Side-chain recognition between a minibinder and RuvC

The target was the crossover junction endodeoxyribonuclease RuvC from Planctomycetota.

Target sequence: MRILGIDPGTRVCGYAVIEVNGPDARAVDYGVVRAGGDSLARRLQAVHDGLRTIIDRFGPGVAALEGAFFGKNALSALKIGEGRGVALLAAAEGGLEVIEYAPAEVKKAVTGNGRAQKGQVQQMVRVLLNLPEIPQPEDAADALAIALCHFHRLPR

Starting minibinder sequence: MASRNRRIARAQLEIIDRMERLLDPDEYQLRYIVRKFRKPFYQFLDETENGSGSPEELRVLRELLLLLYETVRNAKRESRRERDDDDDDDD

Structure prediction before any mutation:
């Protein structure tokens, strides 16, 4: 069974596919969808199409998405929602169940600390997936952490 | 020097083994984490069987042990906090 982790964005969207084999998980592929262009609509289309390509290629059974953190800035909240909405649409079109995790849940699942620093999360991701180096770019490492969060929540 | 470095790595691995023995059987996340953290230590011992471990490699193992210790400690404290909160939240 494969889990797709998504770190949503309108310019850079992190993705990670991990494969669950019994009590273990391994990284299948990870990276980013980079959306160029001057218009928001074109960028959202690029993110959507990139995620659809990943879903079609790797065939995940479920998508894990980091839930929105809404600051007091309404513009930031709208942009977070736009990237998240596109990811939800792409997953739904692919027939995936989508599970959302709060940022603190992801950190806690990977490091045991809901307030962990980014560097600690990245080191844990590297060790837990037996990677030769900390995954790059940062958005891909975040997506791996999201996928690992869901992996740890699977029933035994 | 290689013999000393291997003895240090084995002592660190024993610490990891003791951490695992203190985990409850149903702490699946922590047991998985501990299992994955053993691999670099076994790899070091395998790769240095007939020769040299570097001080840099041993420093990396020490940093991994500290990271594992903090992870297990934080997860245990978080689990205890969640149980304590359940006792009085119905008021």
């Amino acid at each position: 069974m494969r889990i797709l982790g998504i770190d949503p964005g309108t310019r850079v969207c992190g993705y990670a596919v991990i494969e669950v084999n019994g009590p273990d998980a391994r990284a299948v592929d990870y990276g980013v969808v980079r959306a160029g262009g001057d218009s928001l609509a074109r960028r959202l289309q690029a993110v959507h199409d990139g995620l659809r390509t990943i879903i079609d290629r790797f065939g995940p059974g479920v998508a894990a998405l980091e839930g929105a953190f809404f600051g007091k800035n309404a513009l930031s909240a709208l942009k977070i929602g736009e990237g998240r909405g596109v990811a939800l649409l792409a997953a739904a079109e692919g027939g995936l169940e989508v599970i959302e995790y709060a940022p603190a849940e992801v950190k806690k699942a990977v490091t045991g600390n809901g307030r962990a620093q980014k560097g600690q999360v990245q080191q844990m991701v590297r060790v837990l997936l037996n990677l030769p180096e900390i995954p790059q770019p940062e958005d891909a490492a975040d997506a791996l952490a999201i996928a690992l969060c869901h992996f740890h929540r699977l029933p035994r | 020097m290689a013999s000393r470095n291997r003895r240090i790595a084995r002592a660190q691995l024993e610490i990891i083994d003791r951490m695992e023995r203190l985990l409850d059987p149903d702490e699946y996340q922590l047991r998985y984490i501990v299992r994955k953290f053993r691999k670099p230590f076994y790899q070091f011992l395998d790769e240095t069987e007939n020769g040299s471990g570097s001080p840099e490699e041993l420093r990396v193992l020490r940093e991994l042990l500290l990271l594992l210790y903090e992870t297990v400690r934080n997860a245990k404290r978080e689990s205890r906090r969640e149980r304590d909160d359940d006792d009085d939240d119905d008021d």

All structures and outcomes described here were computational predictions, and none was confirmed by experiment.

The first mutant carried the swap Y32I and was predicted to bind the target less readily than its parent, the starting design. In the parent, Tyr32 on the binder's second helix lay against target Leu128, Phe151 and His152 and made a hydrogen bond to the backbone of Leu128. With isoleucine there, the binder could not be placed reliably on the target. Isoleucine is hydrophobic but shorter, with neither ring nor hydroxyl, so the site probably needed more than a nonpolar side chain. Tyr32 was kept.

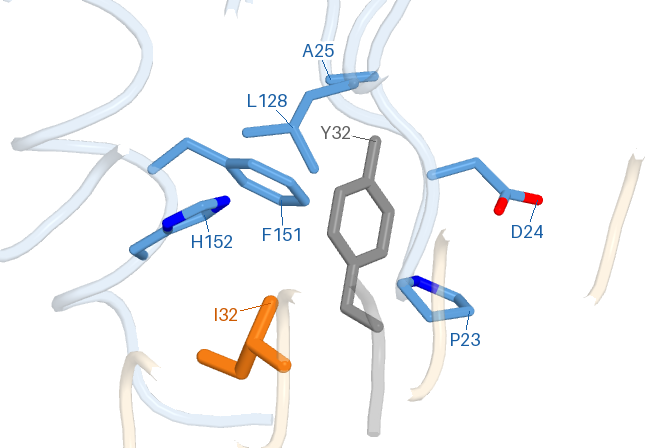
The Y32I swap beside target Leu128, Phe151 and His152, with the old side chain in gray, the new one in orange and target residues in blue. Dashes in these pictures mark polar contacts in a single prediction; some don't hold up in repeat predictions, and the text doesn't count them.

Under K36L/L67V, predicted affinity for the target fell steeply. Binder Lys36, on the second helix, had rested on target Leu128, while Leu67, on the third helix, had met target Met124. The mutant had no dependable bound position. Leucine lacks the reach and charged tip of lysine, and valine is shorter than leucine and less comfortable in a helix. Either swap could have loosened the fit, and both were dropped.

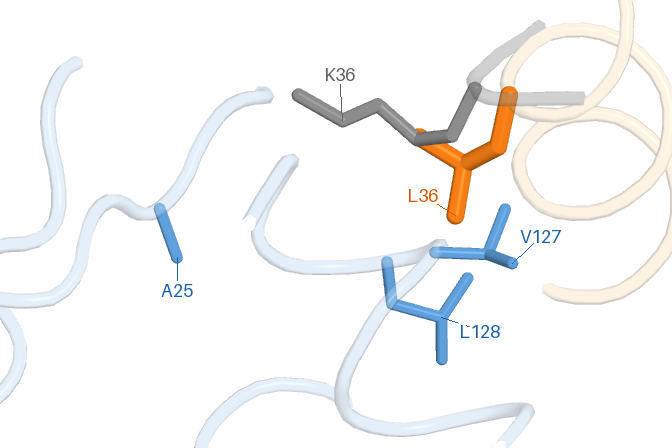
K36L overlaid on the parent's pose, near target Val127 and Leu128.

If L64A were made, the prediction ran, binding would be severely compromised. Leu64, on the binder's third helix, only grazed target Val127, and so faint a contact did not explain why the alanine mutant lacked a credible docking arrangement. One possibility was that the leucine also supported the packing of the binder's own helices. The parent retained it.

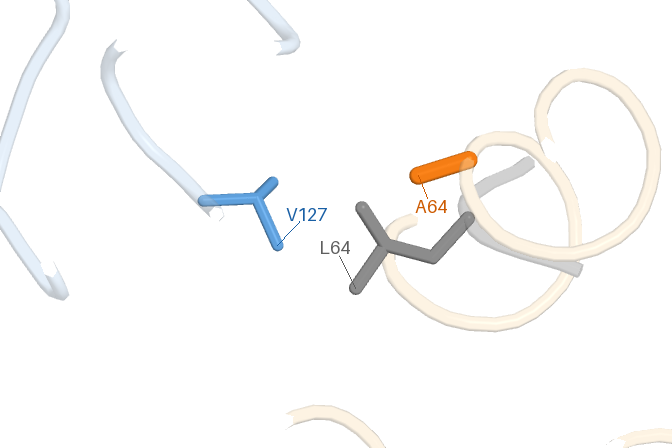
L64A overlaid on the parent's pose, with target Val127.

Probably, K36Y left the binder holding the target far less tightly. This mutant altered only the lysine that lay on target Leu128, and the modelled complex again became uncertain. Lysine can lay its flexible hydrocarbon stem on a nonpolar neighbor while keeping its charge in water. Neither tyrosine nor the earlier leucine offered that combination, which may have been what the position required. Lys36 stayed.

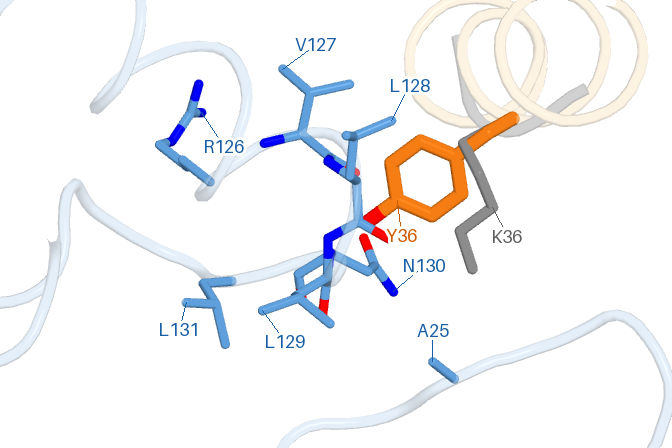
K36Y overlaid on the parent's pose, beside the target stretch from Arg126 to Leu131.

In silico, Y32R/I33M lowered affinity for the target greatly. The parent's Tyr32 and Ile33 sat side by side on the second helix, both touching target Leu128, with Ile33 also covering target Met124. No trustworthy pose emerged for the mutant. Arginine, like isoleucine before it, removed the aromatic ring at position 32, and methionine replaced a compact, branched side chain with a flexible one. The loss of tyrosine was a plausible cause, but the share due to methionine was unknown. Neither swap was adopted.

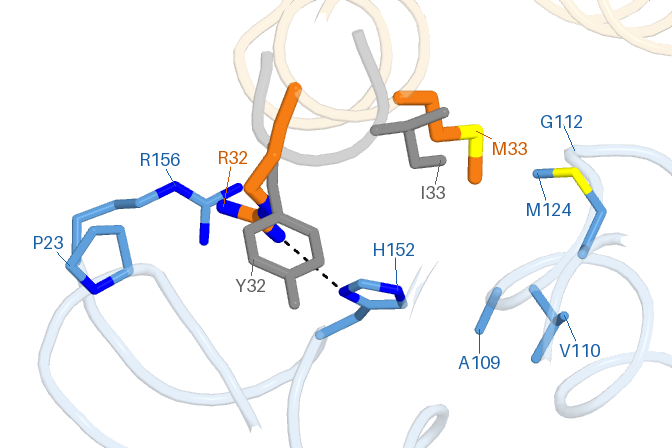
Y32R/I33M, shown with target residues including Pro23, Met124 and His152.

The mutant bearing R35K/N74R was expected to bind the target much less readily. Arg35, on the binder's second helix, had formed a salt bridge with target Asp24 and a hydrogen bond to the backbone of Pro23. Asn74, on the third helix, had lain against Asn113 in a target loop. How the mutant would sit was unresolved. Lysine keeps the positive charge but lacks arginine's broad array of hydrogen-bond donors, while an arginine at 74 might have crowded the loop. The two effects could not be separated, and the parent stood.

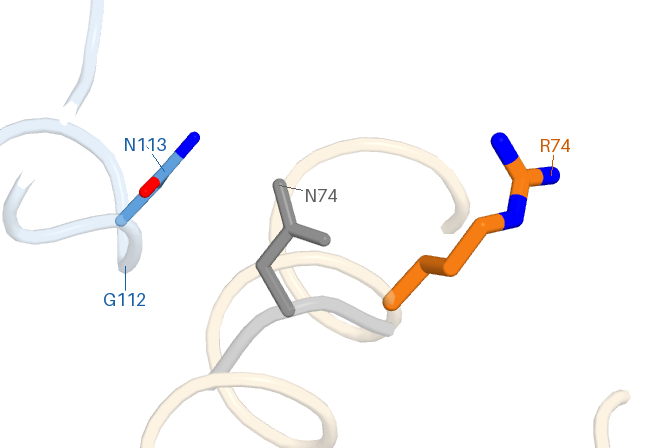
N74R overlaid on the parent's pose, next to target Gly112 and Asn113.

With R35P/A75M, computed affinity went down sharply, and no convincing complex was obtained. Proline could not reproduce the bonds from binder Arg35 to target Asp24 and Pro23, and it tends to break a helix because its backbone nitrogen has no hydrogen to donate. Methionine added bulk on the third helix, where Ala75 had met target Gly112. Proline was the likelier culprit on chemical grounds, though it was not tested alone. Both swaps were discarded.

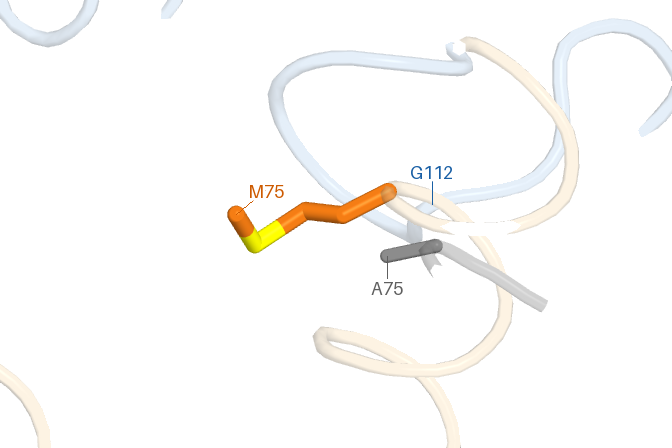
A75M overlaid on the parent's pose, facing target Gly112.

Were Q12M/V60D introduced, binding would probably be improved. Position 12 lay on the binder's first helix and position 60 on its third, and neither touched the target consistently before or after the swaps. The contacts therefore gave no explanation. An indirect effect on the binder's shape or charge was conceivable, but neither swap could be credited individually. This mutant became the parent.

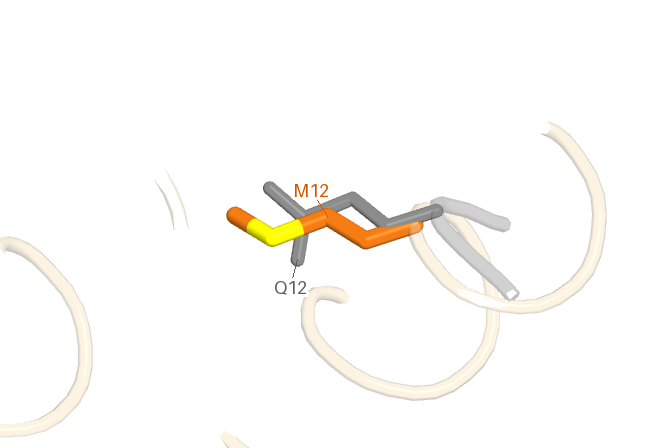
The Q12M swap, with no target residue near enough to be drawn.

E57S probably left the binder gripping the target more tightly than this new parent did. Position 57, in a binder loop leading toward the third helix, had no lasting contact with the target as glutamate or as serine. Removing a negative charge and shortening the side chain may have helped the loop settle, but the contacts offered no evidence for that. Ser57 was carried forward alongside Met12 and Asp60.

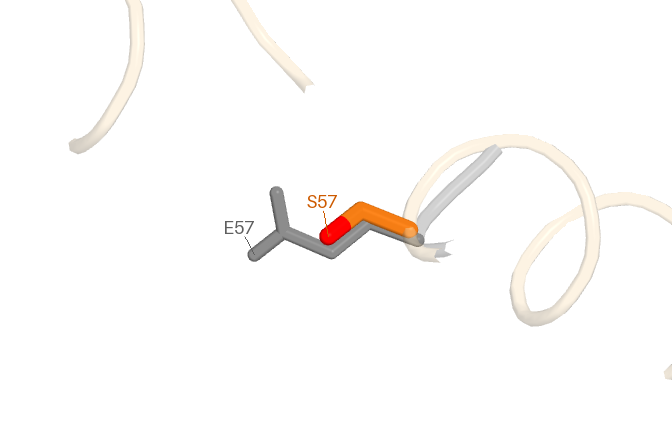
The E57S swap, with no target residue within drawing range.

In the calculations, A75F raised affinity for the target. Ala75 of the parent merely brushed target Gly112, whereas Phe75 packed against both Thr111 and Gly112. The adjacent binder residue, Asn74, also gained a hydrogen bond to the backbone of Thr111. Glycine has no side chain and leaves its backbone exposed, so a flat ring could plausibly cover surface that a methyl group could hardly reach. The result also suggested that bulk at position 75 had not in itself been the trouble with R35P/A75M. Phe75 joined the parent.

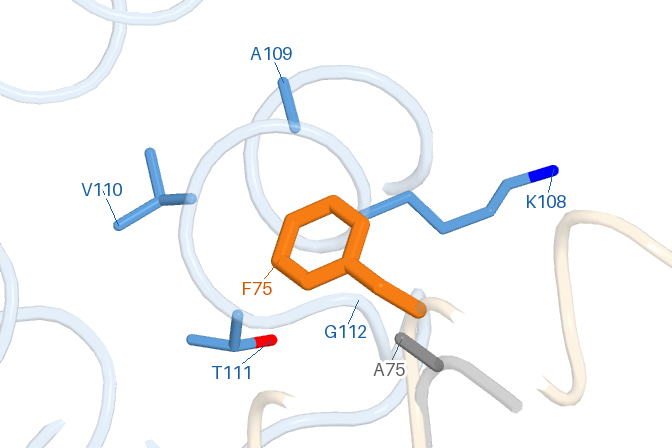
The A75F swap beside target Lys108 through Gly112.

Carrying Y28H, the binder was predicted to engage the target about as before. Tyr28, on the second helix, lay against target Arg156, and histidine preserved that contact. Both side chains present a flat ring to an arginine, which may have been all that this site asked for. With no clear advantage to the swap, the parent kept its tyrosine.

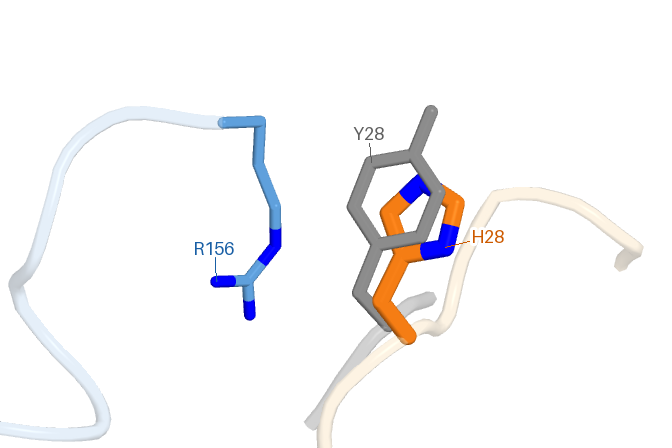
The Y28H swap next to target Arg156.

Under F37Y, modelled affinity dropped a long way. Phe37, on the binder's second helix, packed against target Met124 and Val127, and Tyr37 still touched both. However, a salt bridge that the parent made between its loop residue Glu56 and target Arg126 disappeared. The added hydroxyl may have been poorly accommodated among nonpolar neighbors, shifting the binder enough to part that ion pair. Keeping the same packing partners was evidently no guarantee of an equally good fit, and Phe37 remained.

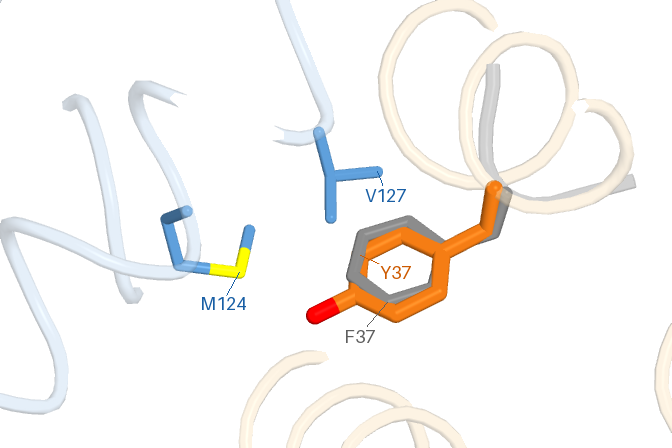
The F37Y swap against target Met124 and Val127.

If S79A/D85L were made, binding would probably be little affected. Both positions lay toward the far end of the binder's third helix, and neither the old nor the new side chains held a steady contact with the target. Alanine and leucine generally favor helices more than serine and aspartate do, but any such benefit did not show in the outcome. The parent was unchanged.

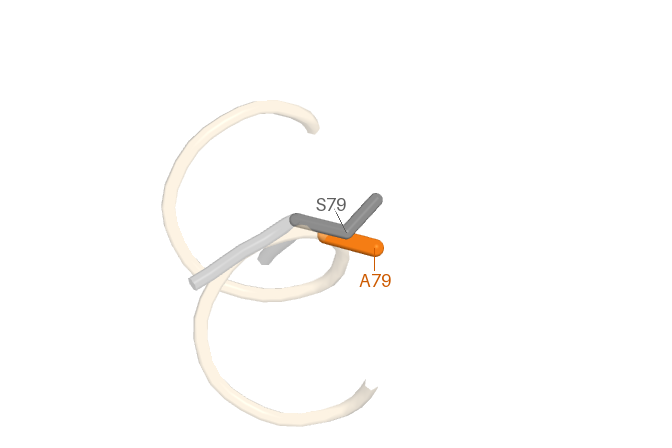
The S79A swap, with no target residue close enough to appear.

Most likely, M19F/Y69R left the binder holding the target about as tightly as the parent. Position 19 on the binder's first helix and position 69 on its third made no regular contact with the target in either form. A hydrogen bond from neighboring binder Glu70 to target Gln120 was lost, which suggested that it contributed little or that something else offset its loss. The swaps were not retained.

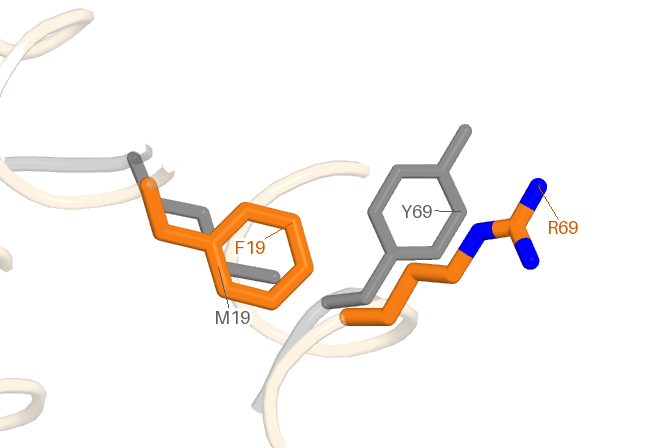
M19F/Y69R, with no target residue near enough to be shown.

In silico, S79A alone did not appreciably alter affinity. As in the double mutant, neither serine nor alanine at this third-helix position engaged the target steadily. Taken together, the two results implied that D85L had also been close to neutral and had not masked a gain from the alanine. Ser79 was left in place.

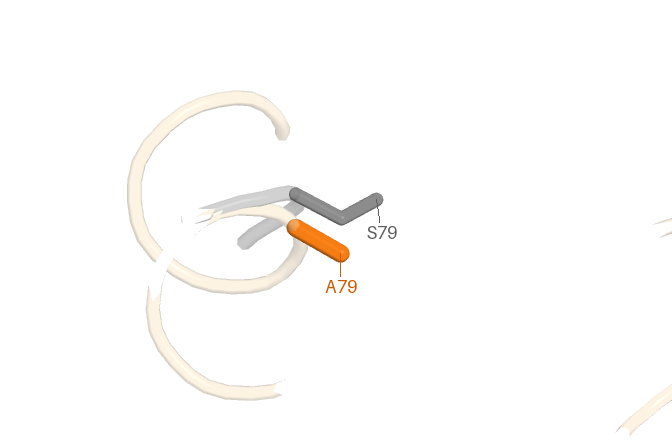
The single S79A swap, with no target residue in drawing range.

The best design overall was Q12M/E57S/V60D/A75F. It was predicted to bind far better than the starting design, and its interface was modelled with confidence.

Final minibinder sequence: MASRNRRIARAMLEIIDRMERLLDPDEYQLRYIVRKFRKPFYQFLDETENGSGSPESLRDLRELLLLLYETVRNFKRESRRERDDDDDDDD

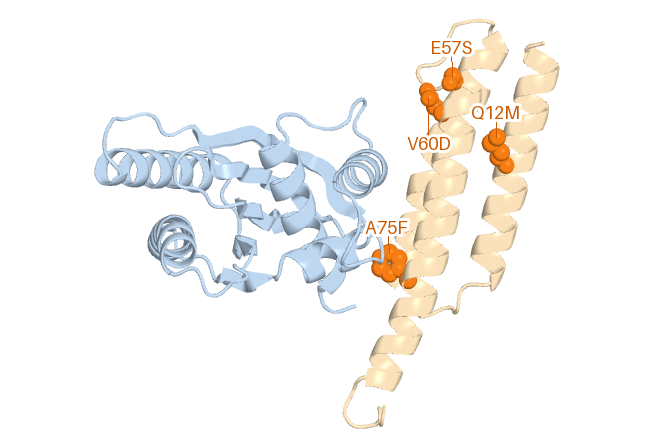
The whole final complex, with the target in pale blue, the binder in pale orange and the side chains that differ from the start as orange spheres.

For this target, the predictions favored a nonpolar center built on the binder's second and third helices. Binder Ile33, Phe37, Leu67 and Thr71 gathered around target Met124, with Phe37 also on Val127 and Leu64 against Gln123. Target Leu128 was best served by tyrosine at binder position 32, whose ring also met Phe151 and His152, and by a long, flexible lysine at 36. At the target's Thr111 and Gly112, phenylalanine at binder position 75 was preferred to alanine, with Asn74 bonding to the backbone. Binder position 28 accepted either tyrosine or histidine against target Arg156.

Around this center, the favored design paired complementary charges: binder Arg35 with target Asp24, Glu56 with Arg126, and Glu78 with Lys108. Binder Gln29 added a hydrogen bond to the backbone of target Ala109. Away from the contact surface, the predictions favored Ser57 and the combination of Met12 with Asp60, for reasons that remained unclear. They argued against removing the ring at 32, putting tyrosine at 36 or 37, and trimming Leu64 to alanine. Swaps at 33, 35, 67 and 74, proline at 35 above all, also called for caution, although these had been tested only in pairs.